# Designing a minibinder against CheW

The target is the chemotaxis protein CheW from Gammaproteobacteria.

Target sequence: MNAVAPPDPFTLLQDLARTFTKAASRLPAQAEYSPVATMVAFQLAGCDALVDLECLSEILPVRHLTRLPQVQPWMRGIANVRGKLLPVVDGAEFLGQGLTSPSKHQRILVMVSDDFSAGVIVDRVDGLRHFAHDMFRERQELQAGPFHRFVAGGLIDANQRILPLFDPALLFQDPTFRDASLRRPAAQTN

Starting binder sequence: PTEEEKIIDFLEKQKPKLPNVMLADAIINSLIEIIKEYFKQNPDPSPEKLEELKELLKEILRKMRN

Backbone model:
């Protein structure tokens, strides 16, 4: 991503304040009585992963982000989703990696945990996968990957692969994730 | 206080009012930097422009809370 240098602060404020409708796939509300767990399959930082459908409110194309000054590089900007402003984070950059897919394949997963929500850009979304509850596996059965600290367990598929189950609550609790501000360089004090 | 200082103080006071907004402090700090840059470029804005600026900020805050 190139350096952010918005040319006009008033235009930035107008973009943030503007009301517009973005077409998005609204995810269905899932009843807890289901005998199977429904997961969204995605790829991030070269690794396949799953996230519970119930932890997502939206899946959006990566478009119309308003960039903010004085934030960490992984803080990609702000999205307006049905009138709510949400921070959007580059998932690969946050992990010290880079996105590996063309931008047209990238998606924002709007993750929800308790009353918090944030968008996370991933390399691609591969669709829905269904797992019986006995397919859950403990964290120590997983290979460590680039987002291992945000994974509490996994799910075994028909090929005996154990896919990591990404937990948005672990991400949202991470102190680094919660602090996107940059400090001013000391050179400004000369 | 100057108009710039009043707006920055208003924004600082919004931080504790956004307890359930992810990254709210970083967003507010960014808005403050945008305001500082605006007044650097426009040191004496008209009363009409000041009111427009304040209304934009109020709308942004409303959308953050929503």
């Amino acid at each position: 991503m190139n350096a952010v240098a918005p040319p006009d602060p008033f235009t930035l404020l107008q973009d943030l304040a503007r009301t517009f409708t973005k077409a998005a796939s609204r995810l269905p509300a899932q009843a807890e009585y289901s005998p199977v767990a429904t997961m969204v399959a995605f790829q991030l930082a070269g690794c396949d992963a799953l996230v519970d459908l119930e932890c997502l409110s939206e899946i959006l194309p990566v478009r119309h982000l308003t960039r903010l000054p004085q934030v960490q590089p992984w803080m990609r900007g702000i999205a307006n989703v049905r009138g709510k402003l949400l921070p959007v984070v580059d998932g690969a950059e946050f992990l010290g990696q880079g996105l590996t897919s063309p931008s047209k394949h990238q998606r924002i997963l709007v993750m929800v945990s308790d009353d918090f929500s944030a968008g996370v850009i991933v390399d691609r979304v591969d669709g829905l996968r269904h797992f019986a509850h006995d397919m859950f596996r403990e964290r120590q059965e997983l290979q460590a990957g680039p987002f291992h600290r945000f994974v509490a367990g996994g799910l075994i598929d028909a090929n005996q692969r154990i896919l990591p189950l990404f937990d948005p609550a672990l991400l949202f609790q991470d102190p680094t994730f919660r602090d996107a501000s940059l400090r001013r360089p000391a050179a400004q004090t000369n | 206080p100057t108009e710039e200082e009043k707006i920055i103080d208003f924004l600082e006071k919004q931080k504790p009012k956004l307890p359930n907004v992810m990254l709210a402090d970083a967003i507010i700090n960014s808005l403050i930097e945008i305001i500082k840059e605006y007044f650097k470029q426009n040191p004496d804005p008209s009363p009409e422009k000041l009111e427009e600026l304040k209304e934009l900020l109020k709308e942004i805050l409303r959308k953050m809370r929503n």

All structures and binding effects here are computed rather than measured, and may be mistaken.

## The binder's loop and C-terminal end

What happens when the binder takes L23V, K63V and N66Q together? Leu23 rests against the target's Met75, Pro87, Arg178 and Ala180. Lys63 meets Gly83 and hydrogen-bonds to Thr19 and, backbone to backbone, Leu85, while Asn66 only grazes Arg82 to Lys84. This variant is expected to be a far weaker binder. It cannot be placed reliably on the target, so no single mutation can be blamed.

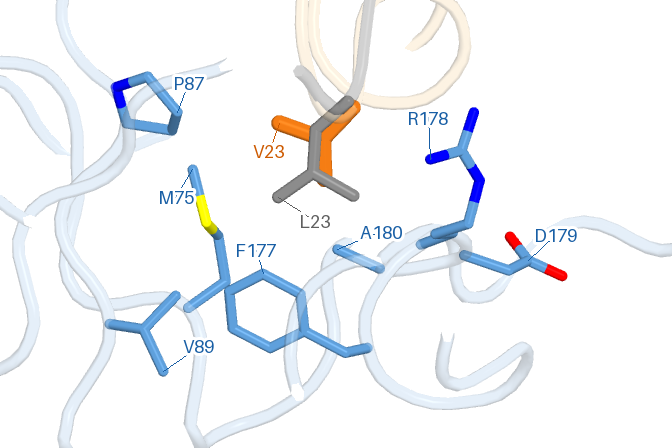
L23V near the target's Met75, Pro87 and Ala180, with the old side chain gray, the new one orange and target residues blue. Throughout, dashed lines are the polar contacts of just the one model drawn; a bond that most other predictions lack is treated as absent in the text.

What does L23F do alone, replacing the leucine beside the target's Met75 and Pro87? It outperforms the starting design in silico and becomes the working design. Phe23 gives up the target's Arg178 but adds Trp74, Val89 and Phe177, suggesting that the ring fills this hydrophobic pocket more completely.

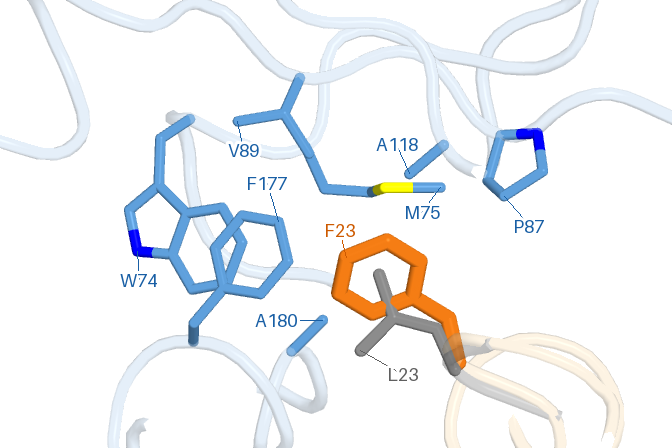
L23F among the target's Trp74, Met75, Pro87, Val89 and Phe177.

How does F23W fare in the pocket where the binder's Phe23 sits? The variant is expected to be a weaker binder than the working design. Trp23 keeps the same neighbors, adds the target's Ala118 and Arg178, and hydrogen-bonds to the Phe177 backbone. These gains do not explain the decline, though the larger ring may fit with some strain.

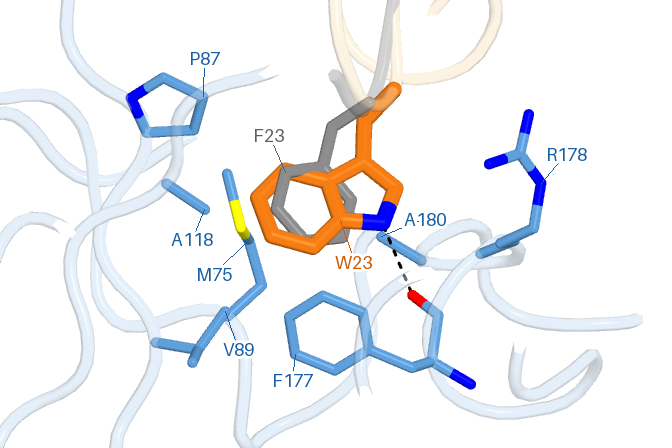
F23W beside the target's Met75, Ala118, Phe177 and Arg178.

What about K63I, where the binder's lysine touches the target's Gly83 and Leu85 and shares a backbone hydrogen bond with Leu85? It underperforms in silico. Ile63 still touches Leu85, but the hydrogen bond and the Gly83 contact disappear. A side chain branched so near the backbone may hinder that pairing.

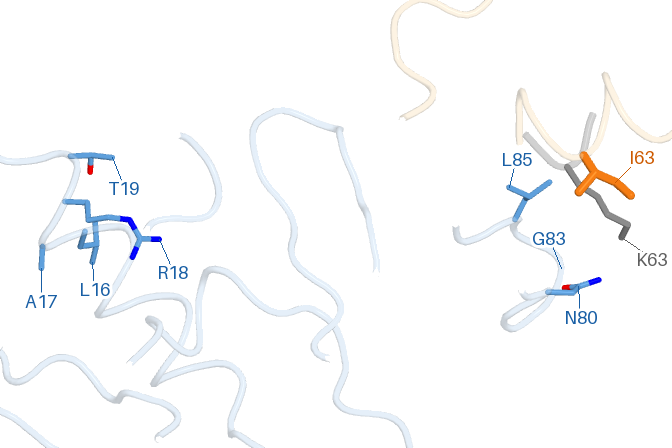
K63I near the target's Gly83 and Leu85.

## The binder's helices and neighboring loop

Does it matter if E33M replaces the glutamate lying against the target's Pro69 and Gln70? Predicted binding is essentially unchanged, and the working design keeps Glu33. Methionine touches the same residues, so the negative charge seems to contribute little.

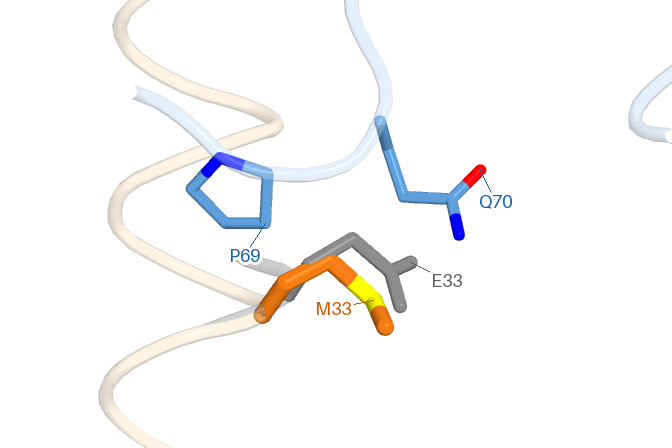
E33M next to the target's Pro69 and Gln70.

How do M22F, L53I and I60L work in combination? The binder's Met22 nestles among the target's Phe116, Phe172 and Phe177. In the working design, Leu53 has no lasting contact and Ile60 only brushes the target's Leu85. The variant underperforms badly in silico. Yet Phe22 adds the target's Ser117 and Arg178, Ile53 reaches Phe10, and Leu60 meets Leu16, Ala17 and Leu85. Crowding at position 22 is possible, but the contacts do not identify a cause.

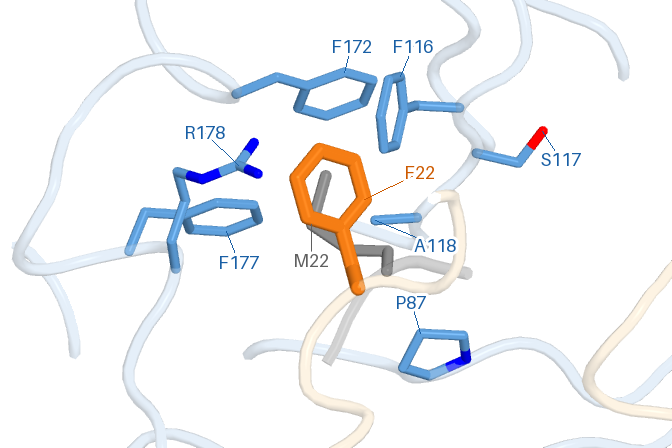
M22F among the target's Phe116, Ser117, Phe172 and Phe177.

What if I60F puts a ring in place of the binder's isoleucine that brushes the target's Leu85? This variant is expected to be a stronger binder, and it becomes the working design. Phe60 spans the target's Leu13, Leu16 and Leu85, probably bridging a hydrophobic surface between helix and strand. Elsewhere, the binder's Ile34, Glu37 and Lys49 pick up the target's Pro7, Pro6 and Phe10, respectively.

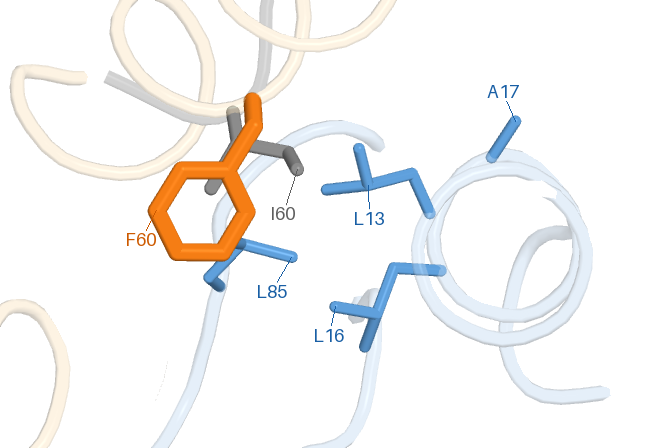
I60F beside the target's Leu13, Leu16 and Leu85.

What comes of making F23N, F60W and K63E at once? The binder's Phe23 occupies the target's Trp74 pocket, Phe60 covers its leucines, and Lys63 pairs with its Leu85 backbone. The result is expected to be a much weaker binder. Asn23 hydrogen-bonds to the target's backbone at Phe177 and Ala180 but abandons most of the pocket. Trp60 and Glu63 both lose Leu85, with Glu63 bonding to Asn80 instead. The new polar bonds apparently cannot repay the losses, although each mutation's share is unknown.

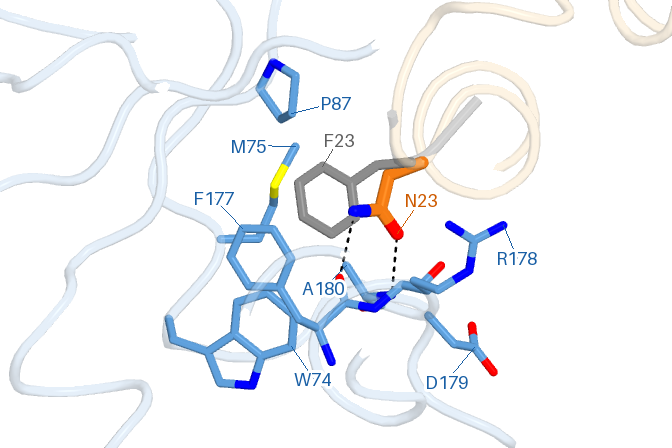
F23N near the target's Trp74, Phe177 and Ala180.

Where do S30A, L57I and F60I lead? The binder's Ser30 touches the target's Leu68 and hydrogen-bonds to the Pro69 backbone, Leu57 touches Leu13, and Phe60 extends from Leu13 to Leu85. Together the mutations underperform in silico. Ala30 stays in contact but has no hydroxyl for the bond, Ile57 drifts out of contact, and Ile60 trades Leu85 for Ala17. Reverting position 60 plausibly costs something, given the earlier gain from I60F alone.

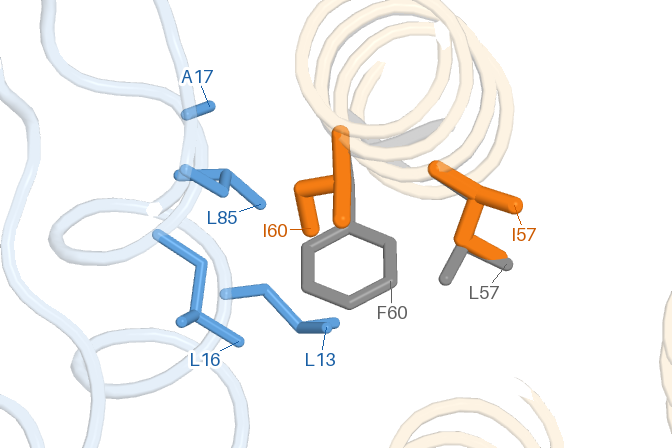
F60I and L57I near the target's Leu13, Leu16, Ala17 and Leu85.

What is the effect of A26I, E37Y and M64L? The binder's Ala26 lies against the target's Ala180 and Ser181, Glu37 touches Pro6, and Met64 skims Leu85. In silico, the variant underperforms by a wide margin. Ile26 adds the target's Asp179, Tyr37 finds no stable partner, and Leu64 remains marginal. Isoleucine may be too bulky at position 26, but it is not tested alone.

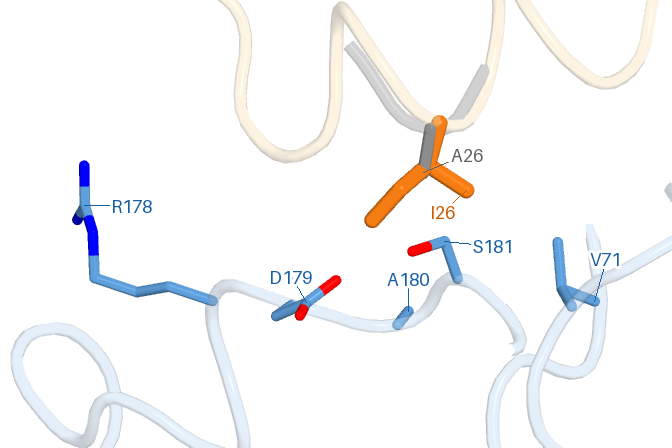
A26I against the target's Asp179, Ala180 and Ser181.

## Around the target's Pro9, Phe10 and Pro69

What follows from Y38M, at the binder's tyrosine that covers the target's Pro9 and Phe10? The variant is expected to be a weaker binder. Met38 holds neither contact, and the binder's Leu53 also loses Pro9. A flat aromatic ring probably suits these target rings better than a flexible chain does.

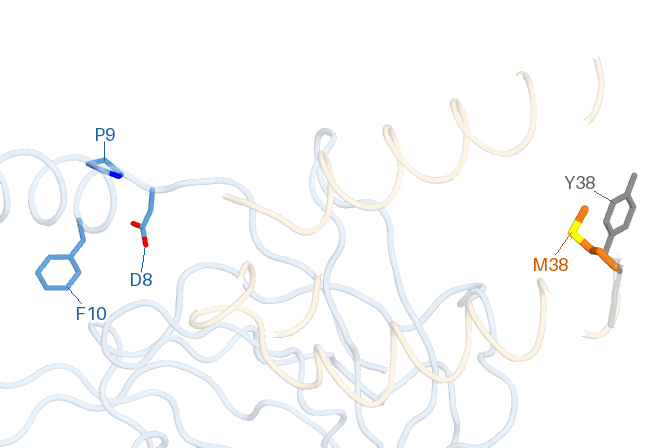
Y38M near the target's Pro9 and Phe10.

And L53I by itself, now that the binder's Leu53 touches the target's Pro9 and Phe10? It underperforms the working design in silico. Ile53 makes no persistent contact, and the binder's Ile34 and Glu37 lose their hold on the target's nearby prolines. Isoleucine did reach Phe10 in the earlier combination, so the likely problem is a shape that disturbs the surrounding packing.

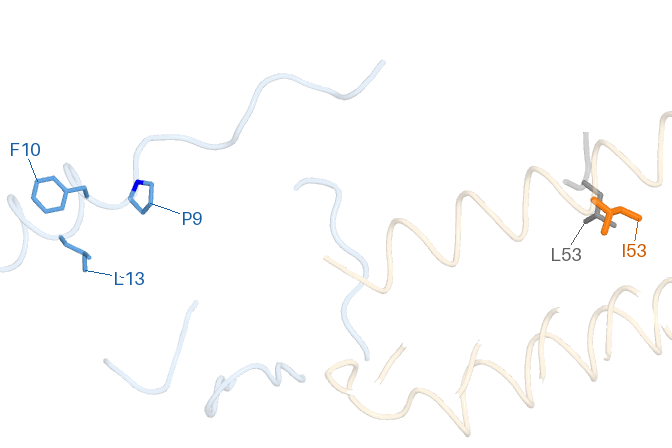
L53I near the target's Pro9, Phe10 and Leu13.

How does K49L compare with the binder's lysine lying along the target's Phe10? The two perform about equally in silico, and Lys49 stays. Leucine also touches Phe10, suggesting that lysine's hydrocarbon stem already supplies what this contact needs.

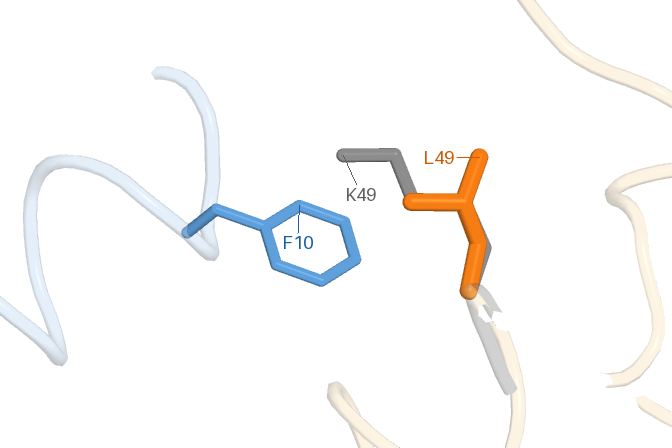
K49L beside the target's Phe10.

What changes with I34V, which shortens the binder's side chain amid the target's Pro7, Pro9, Leu12 and Pro69? It is expected to be neither a stronger nor a weaker binder, so Ile34 remains. Val34 exchanges Pro7 for Asp8 and keeps the rest. New contacts from the binder's Leu31, Ile35 and Lys63 may offset small losses, including its Glu52 hydrogen bond to the target's Gln14.

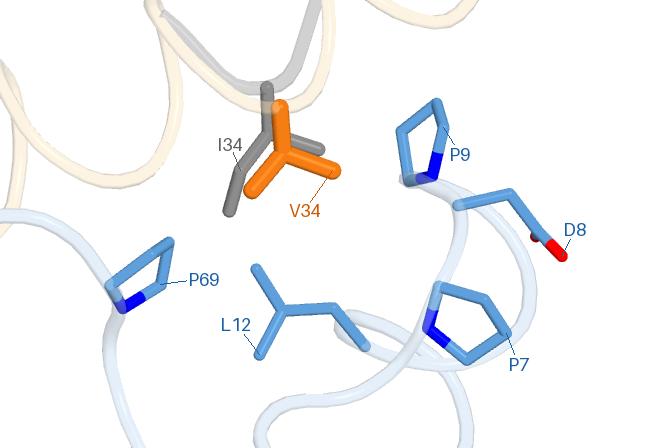
I34V among the target's Pro7, Asp8, Pro9, Leu12 and Pro69.

How does the binder respond to P19K, E33Y and L57I? Its Pro19 grazes the target's Phe116, Glu33 touches Gln70, and Leu57 touches Leu13. The variant outperforms the working design in silico, and all three mutations are kept. Tyr33 covers the target's Pro69 and Gln70, Lys19 and Ile57 make only glancing contact, and the binder's Leu31 gains Leu13. A ring against proline is a plausible benefit, but Met33 reached the same residues without a gain, and no variant isolates the cause.

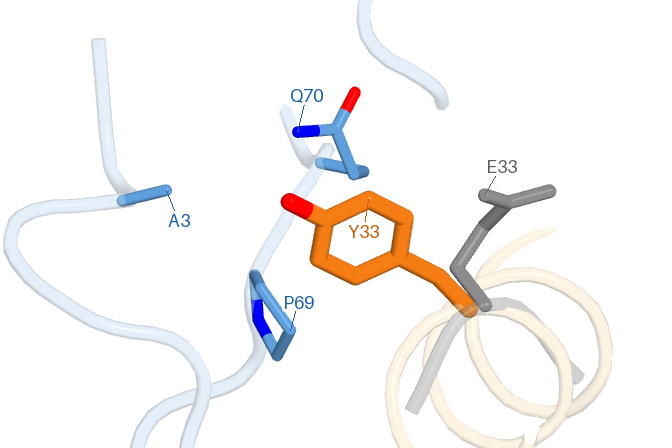
E33Y beside the target's Pro69 and Gln70.

## The overall design and what CheW favors

Which design comes out best? It is the one carrying P19K, L23F, E33Y, L57I and I60F, which has a confidently modelled interface and is expected to be a far stronger binder than the starting design.

Final binder sequence: PTEEEKIIDFLEKQKPKLKNVMFADAIINSLIYIIKEYFKQNPDPSPEKLEELKELIKEFLRKMRN

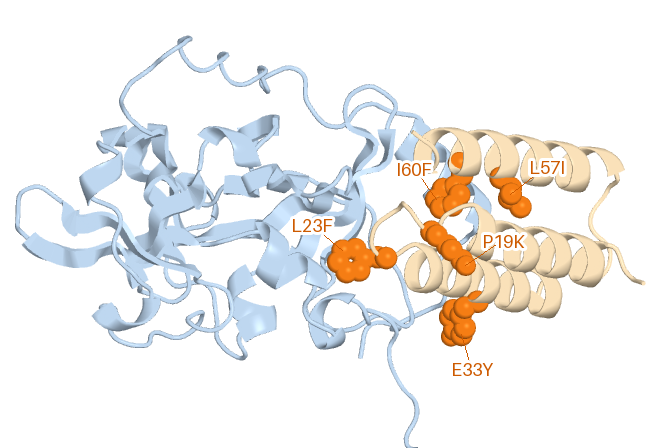
The whole final complex, with the target pale blue, the binder pale orange and side chains that differ from the start as orange spheres.

What does this target want from a binder? The predictions favor well-fitted hydrophobic side chains, above all phenylalanine at binder position 23, in the target's Trp74 pocket, and at 60, across its Leu13, Leu16 and Leu85. They also favor the binder's Tyr38 and Leu53 over the target's Pro9 and Phe10, and Lys63 where the backbone pairs with the target's Leu85.

The binder's Met22, small Ala26 and hydrogen-bonding Ser30 look worth keeping, though they were changed only in combinations. There is more freedom at position 49, which accepts lysine or leucine, at 34, which accepts isoleucine or valine, and at 33, where tyrosine belongs to the best design.

The predictions argue against tryptophan at binder position 23, methionine at 38 and isoleucine at 53 or 63. They also caution against trading hydrophobic packing for polar bonds, or assuming that a side chain fits better because it touches more of the target.